Side-chain swaps in a minibinder against polyketide cyclase

The target was a polyketide cyclase from Actinomycetes, possibly a single domain of it.

Target sequence: MLSAERTVTINRPLHEVFAFVADKENDPRWRPGVAEIERVSGEGAGAKYRQVMKGPGGRPIPADFEITNYDPGKRLAFRATAGPVRPEGGFDFVEEGGATRVTFKLDAELKGMKKLMAPMVGKSMRNEVESLDRLKQILETG

Starting binder: MEYEYTEEDKELIRDFDKKLAMYRDKADEVRRNPDSVDEETKRRLRRARRRLRRIKRRVLKRIIDPELLELFFAIFGPD

Structure prediction before any mutation:
Amino acid sequence: MLSAERTVTINRPLHEVFAFVADKENDPRWRPGVAEIERVSGEGAGAKYRQVMKGPGGRPIPADFEITNYDPGKRLAFRATAGPVRPEGGFDFVEEGGATRVTFKLDAELKGMKKLMAPMVGKSMRNEVESLDRLKQILETG
Amino acid sequence: MEYEYTEEDKELIRDFDKKLAMYRDKADEVRRNPDSVDEETKRRLRRARRRLRRIKRRVLKRIIDPELLELFFAIFGPD
């Protein structure tokens, strides 16, 4: 089981931070690896998204996902449904005196021969959760 | 059907990952400071790129599993 986690405090009200993150079509603004993203069905828990990530040399990598938990102001969770690695993850939100503490966590299990790539997958997952720093920057300057 | 990778296979993949990281660090340095880099350094960088391509081909010859190949390309890309 590979895991990565990052926590930041964003000096914005909880409802604003949650609403921005929950609107996953905002993701290219703060997740630089996202090439395309679109909700294809559903709302809240069960919503399905088509996502294309930027691979090396700009190569498109499918990374569709489904929302598995939607608890406004508390938690947003998802599970990958396409791609060479199928991580699960989520965001937890806690109010801190008018600001918002956000924790972004990813977990992935590599099966069989894919375990050879565990260090490289782990690095990719750490880079992904570090995108929270860009989220903080965008929200605090808008 | 099920394919087992040896310790040699694992070492080859780790060696490639390490060498690629070193190459990228140096290439980024050159890109940031192009005027501070002499022609010999640029030549060494081009030779390192060619060597990395050869190592990558060796790794790819050992990868039979389609799912592992898909993951390898997602991480390292084709050249």

All structures here were predicted, and every verdict on binding was computed from them rather than measured.

The first variant carried R24→K in the binder's first helix, where the arginine had no lasting contact with the target. Predicted binding stayed about where it was. The lysine found no partner either, so trading one positive side chain for another probably changed little at the interface. The starting design was retained.

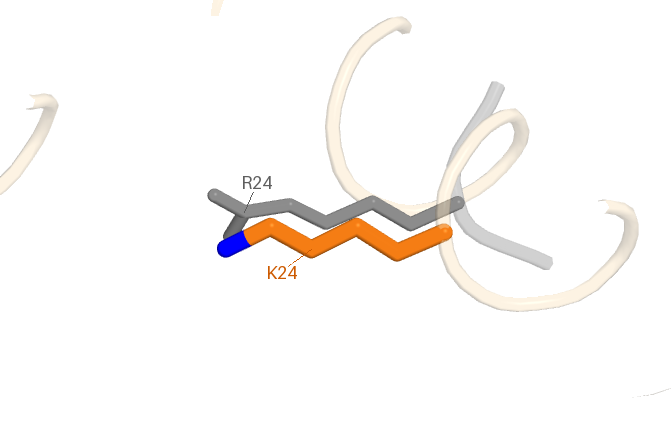
R24→K, with the old side chain in gray and the new one in orange; target residues, blue in the close-ups, are too distant to appear here. Each close-up shows one of several predicted models, with close polar atoms joined by dashes; the text follows the consensus of the predictions, so the two can differ.

The swap I55→Q replaced an isoleucine in the binder's second helix that made no consistent contact with the target. Grafting it onto the starting design improved the modelled grip. The glutamine did not engage the target either, but contacts shifted elsewhere: binder K10 met target M113, binder R14 met target L116 and binder D17 met target M117, while binder Y5 left target L116. The benefit was presumably indirect, perhaps through a change in how the first helix sat. This became the best design so far.

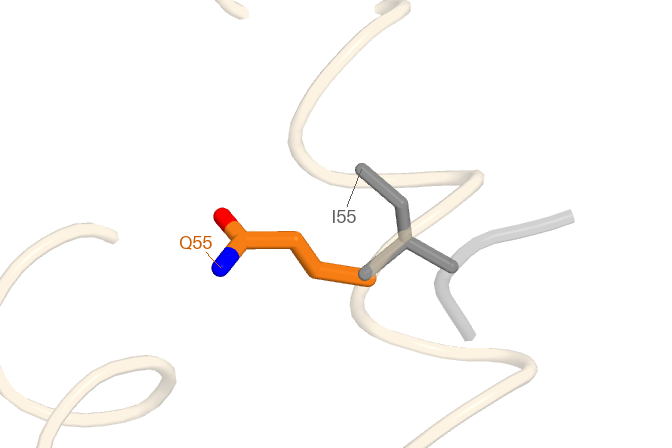
I55→Q, with no target residue near enough to be shown.

In the first helix, A21→W put a tryptophan in place of an alanine that rested against target P119 and M120. The predicted effect on binding was detrimental. The tryptophan kept both contacts and also reached target K123, but touching more residues need not mean fitting better. Its large ring may have crowded a spot where the two proteins came close together. Alanine stayed.

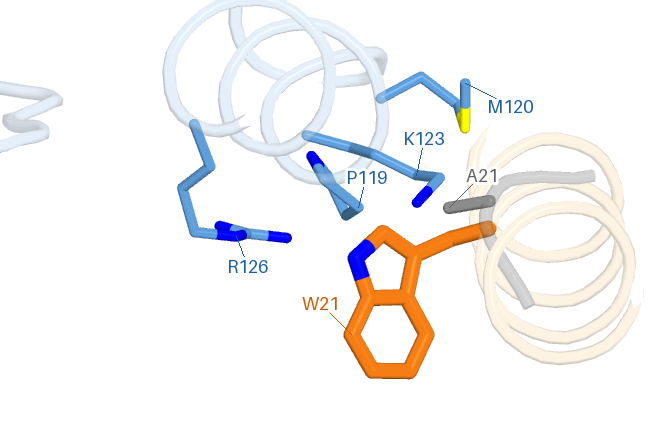
A21→W beside target P119, M120, K123 and R126.

The swap I75→L altered a third-helix residue that lay against target M117 and M120. With it, computed binding was better. Leucine held both methionines and added target V121, and binder I13 gained a contact with target M117. Leucine branches one carbon farther from the backbone than isoleucine, which may have suited this hydrophobic patch as it was then packed. The swap was carried forward with Q55.

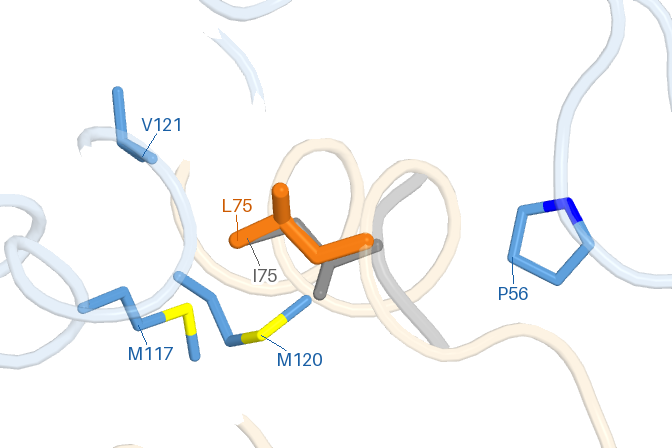
I75→L among target P56, M117, M120 and V121.

Also in the third helix, E67→Q removed the charge from a glutamate that only grazed target K114, although the two had formed a salt bridge in the starting design. Compared with the best design so far, this variant showed a large loss of predicted affinity. It could not be placed reliably on the target, so there were no new contacts to read. Since glutamine is nearly the same size as glutamate, the lost attraction to the lysine was a plausible cause. The swap was dropped.

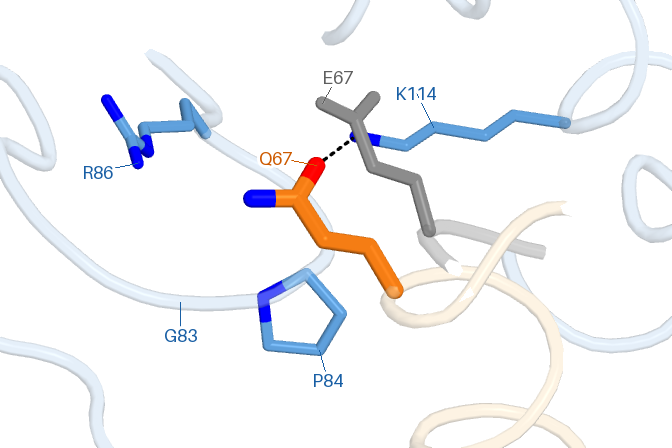
E67→Q with target G83, P84, R86 and K114.

In a binder loop, I63→F replaced an isoleucine that lightly brushed target M117. The swap appeared to compromise modelled binding severely. No trustworthy bound arrangement emerged. The larger, rigid ring might have disturbed the loop leading into the third helix, but the faint original contact did not explain so large an effect. Isoleucine was kept.

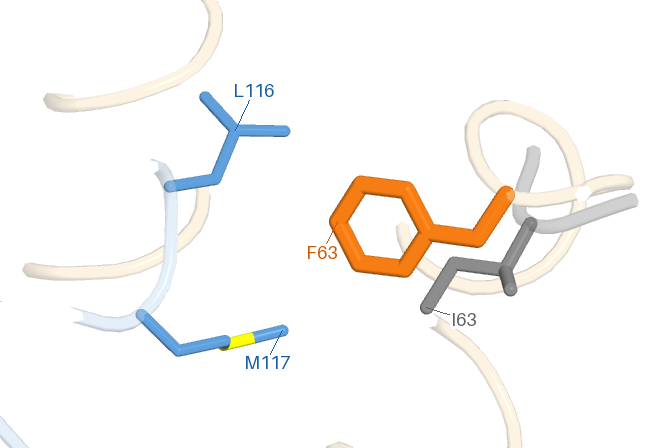
I63→F near target L116 and M117.

The swap R24→K was then made on the design carrying Q55 and L75, in which the arginine leaned on target M120 and K123. Predicted binding went up. Lysine kept both contacts, and its binder neighbor D25 gained a salt bridge to target R126. The shorter side chain may have let this stretch of helix settle more favorably. The same swap had been neutral when position 24 had no steady partner, a reminder that an outcome depends on the rest of the design. K24 joined the best design so far.

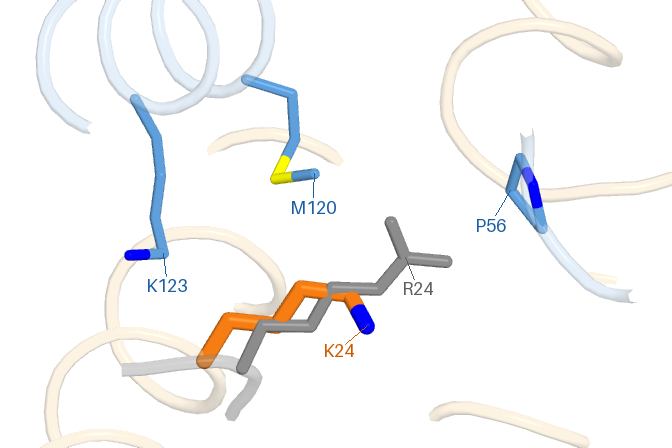
R24→K with target P56, M120 and K123.

Next door, D25→W replaced an aspartate that lay against target K123 and formed salt bridges with both K123 and R126. Adding it to the best design so far loosened the predicted grip. The tryptophan only skimmed target K123, and both bridges were gone. A bulky neutral ring was evidently a poor substitute for a negative charge facing two positive side chains, and D25 remained.

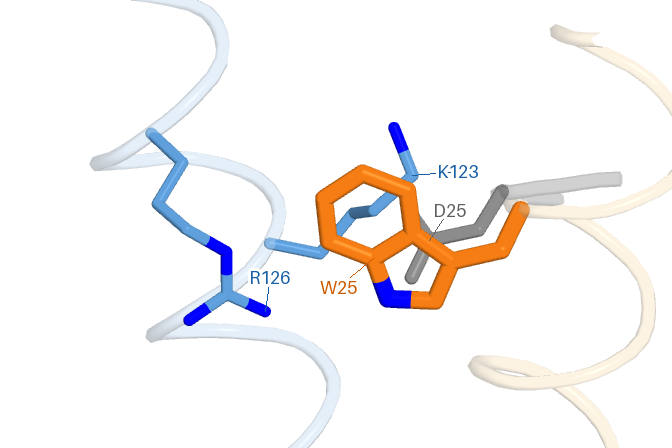
D25→W facing target K123 and R126.

The swap D17→M changed a first-helix aspartate that touched target M117, P119 and M120 and made a hydrogen bond to the backbone of M120. Its effect on computed binding was roughly neutral. Methionine touched the same three residues without the hydrogen bond. Elsewhere, binder L71 gained target V85, while binder A21 lost target M120 and binder F76 lost target M117. Flexible hydrophobic packing may have offset the missing polar bond. The swap was not adopted.

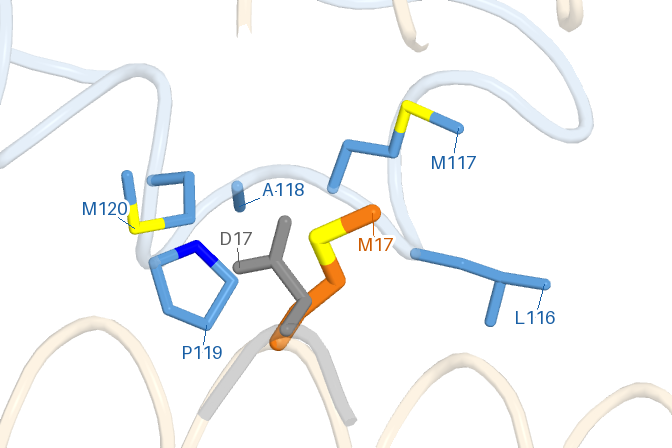
D17→M against target L116, M117, A118, P119 and M120.

Farther along the first helix, D28→V replaced an aspartate that formed a salt bridge with target K123. Under this swap, predicted binding was worse. Valine made no lasting contact, and binder D25 also lost its packing against target K123 and its bridge to target R126. This suggested that the two aspartates worked together to hold this part of the helix against the target's positive patch. D28 was retained.

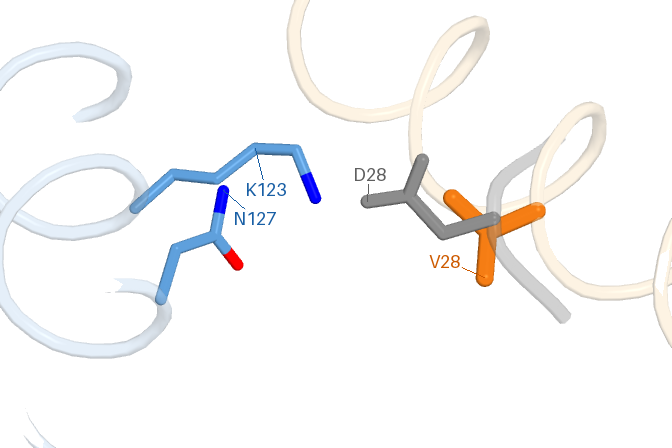
D28→V with target K123 and N127.

In the third helix, F72→M exchanged a phenylalanine that sat against target M117. Relative to the best design so far, the variant lost predicted affinity. Methionine still touched M117, so the contacts alone did not account for the result. A broad, rigid ring may simply have filled the space better than a slender, flexible chain. Phenylalanine stayed.

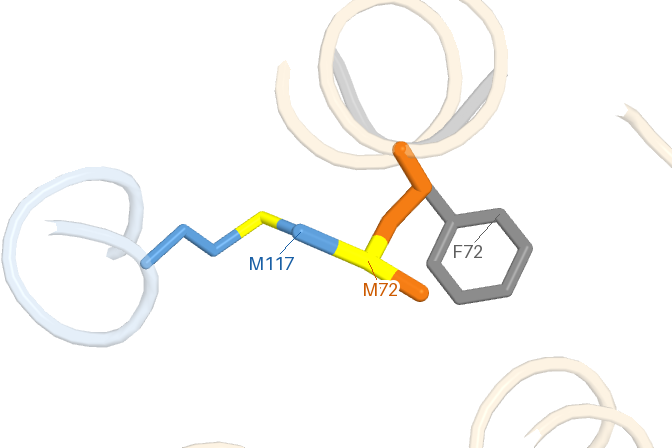
F72→M next to target M117.

The swap D17→L returned to the binder aspartate that contacted target M117, P119 and M120 and bonded to the M120 backbone. In the models, it appeared to weaken binding. Leucine touched target L116 and M117 but not P119 or M120. Binder A21 lost those same two partners and binder K24 lost target M120, although binder E67 gained a salt bridge to target K114. Since methionine had been tolerated here, the missing hydrogen bond was unlikely to be the whole cause. More likely, the branched leucine fitted poorly and eased the helix away from the target. It was discarded.

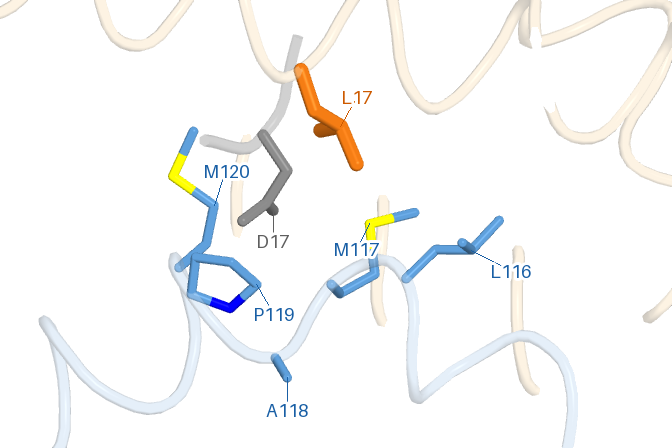
D17→L alongside target L116, M117, A118, P119 and M120.

In the first helix, L20→M replaced a leucine that rested on target M120. Predicted binding rose sharply. The methionine had the same single partner, and the only other change was that binder F76 lost target M117, so the contacts offered no clear explanation. One possibility is that an unbranched chain with a polarizable sulfur molded more closely to the target's methionine. M20 became part of the best design so far.

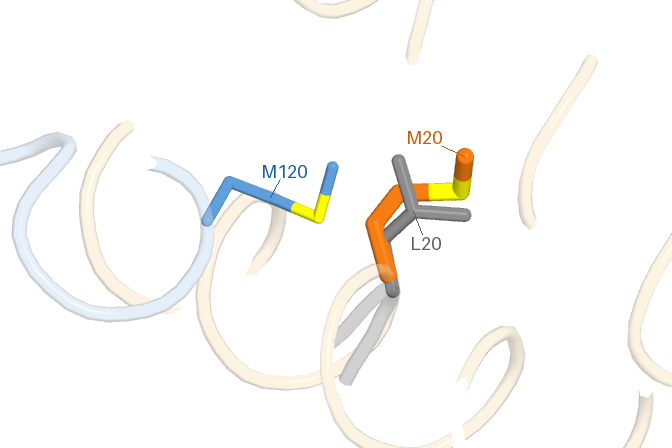
L20→M beside target M120.

The swap L75→I restored the original residue where the binder's leucine touched target M117, M120 and V121. Grafting it onto the best design so far left the modelled grip essentially unchanged. Isoleucine gave up target V121, while binder F76 regained target M117. Leucine's earlier advantage therefore seemed to depend on its surroundings, and with K24 and M20 in the binder, nearby packing may have made up the difference. L75 was left in place.

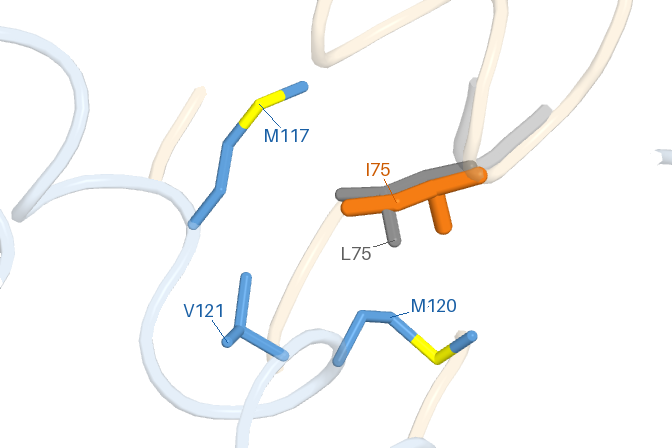
L75→I with target M117, M120 and V121.

The swap A21→W was also tested in this newer background, where the alanine still lay against target P119 and M120. The effect on predicted binding was unfavorable. Tryptophan again added target K123, and binder I13 picked up target M117, but binder D25 lost its packing on K123 and its salt bridge to target R126. Two losses in different backgrounds suggested that the ring was too bulky for this position, here at the expense of the neighboring charge pairs. Alanine was kept.

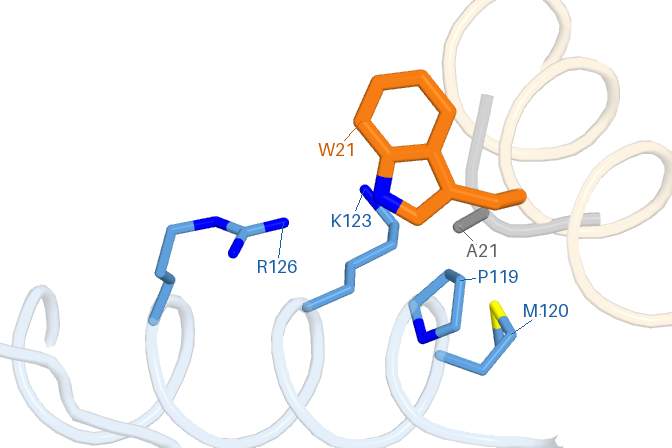
A21→W among target P119, M120, K123 and R126.

The swap E67→D shortened the third-helix glutamate that made only glancing contact with target K114. Computed binding was largely unaffected. Aspartate touched K114 just as lightly. Set beside the large loss with glutamine, this implied that negative charge mattered more here than side-chain length. The glutamate stayed.

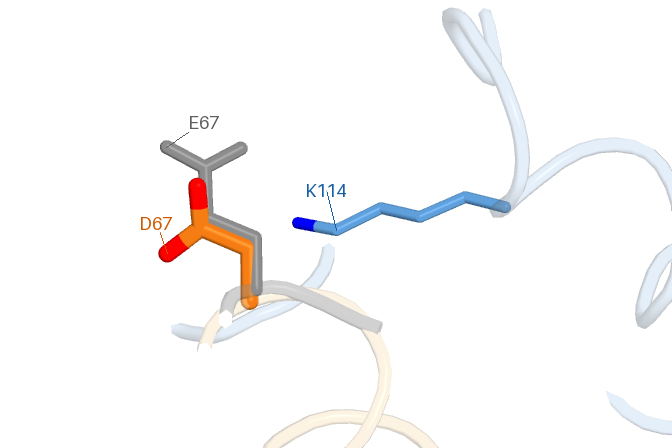
E67→D near target K114.

The best design overall carried L20→M/R24→K/I55→Q/I75→L, and it was predicted to bind far better than the starting design.

Final binder: MEYEYTEEDKELIRDFDKKMAMYKDKADEVRRNPDSVDEETKRRLRRARRRLRRQKRRVLKRIIDPELLELFFALFGPD

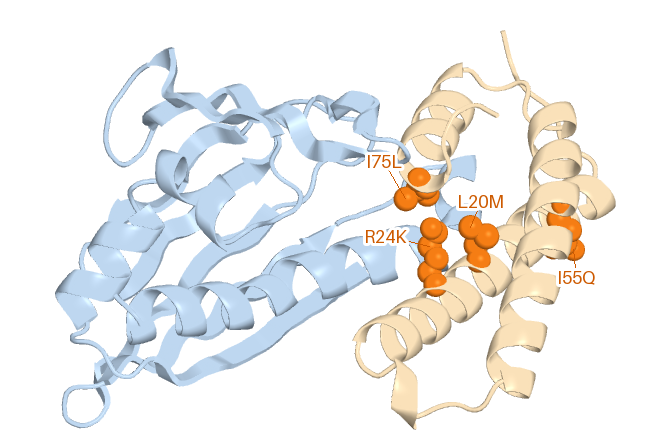
The final complex, with the target in pale blue, the binder in pale orange and the side chains that differ from the start as orange spheres.

The predictions favored a binder that covered the target's hydrophobic helical surface, made of M113, L116, M117, P119, M120 and V121, from two helices. On the binder's third helix, L68, L71, F72, L75 and F76 supplied nonpolar packing. Phenylalanine was preferred to methionine at 72, and leucine matched or bettered isoleucine at 75. On the first helix, K10, I13 and R14 lay over target L116, while positions 17, 20, 21 and 24 gathered around target M120. There the models favored methionine over leucine at 20, a small alanine at 21, aspartate or methionine at 17, and lysine over arginine at 24 once that position reached the target.

Around this patch, the predictions favored negative charge, with binder D25 and D28 facing the target's K123 and R126 and either acidic residue at binder position 67 near target K114. Away from the interface, glutamine did better than isoleucine at binder position 55. The binder changes to avoid, by these predictions, were removing the charge at 25, 28 or 67, placing a large aromatic ring at 21 or 63, and putting a branched leucine at 17.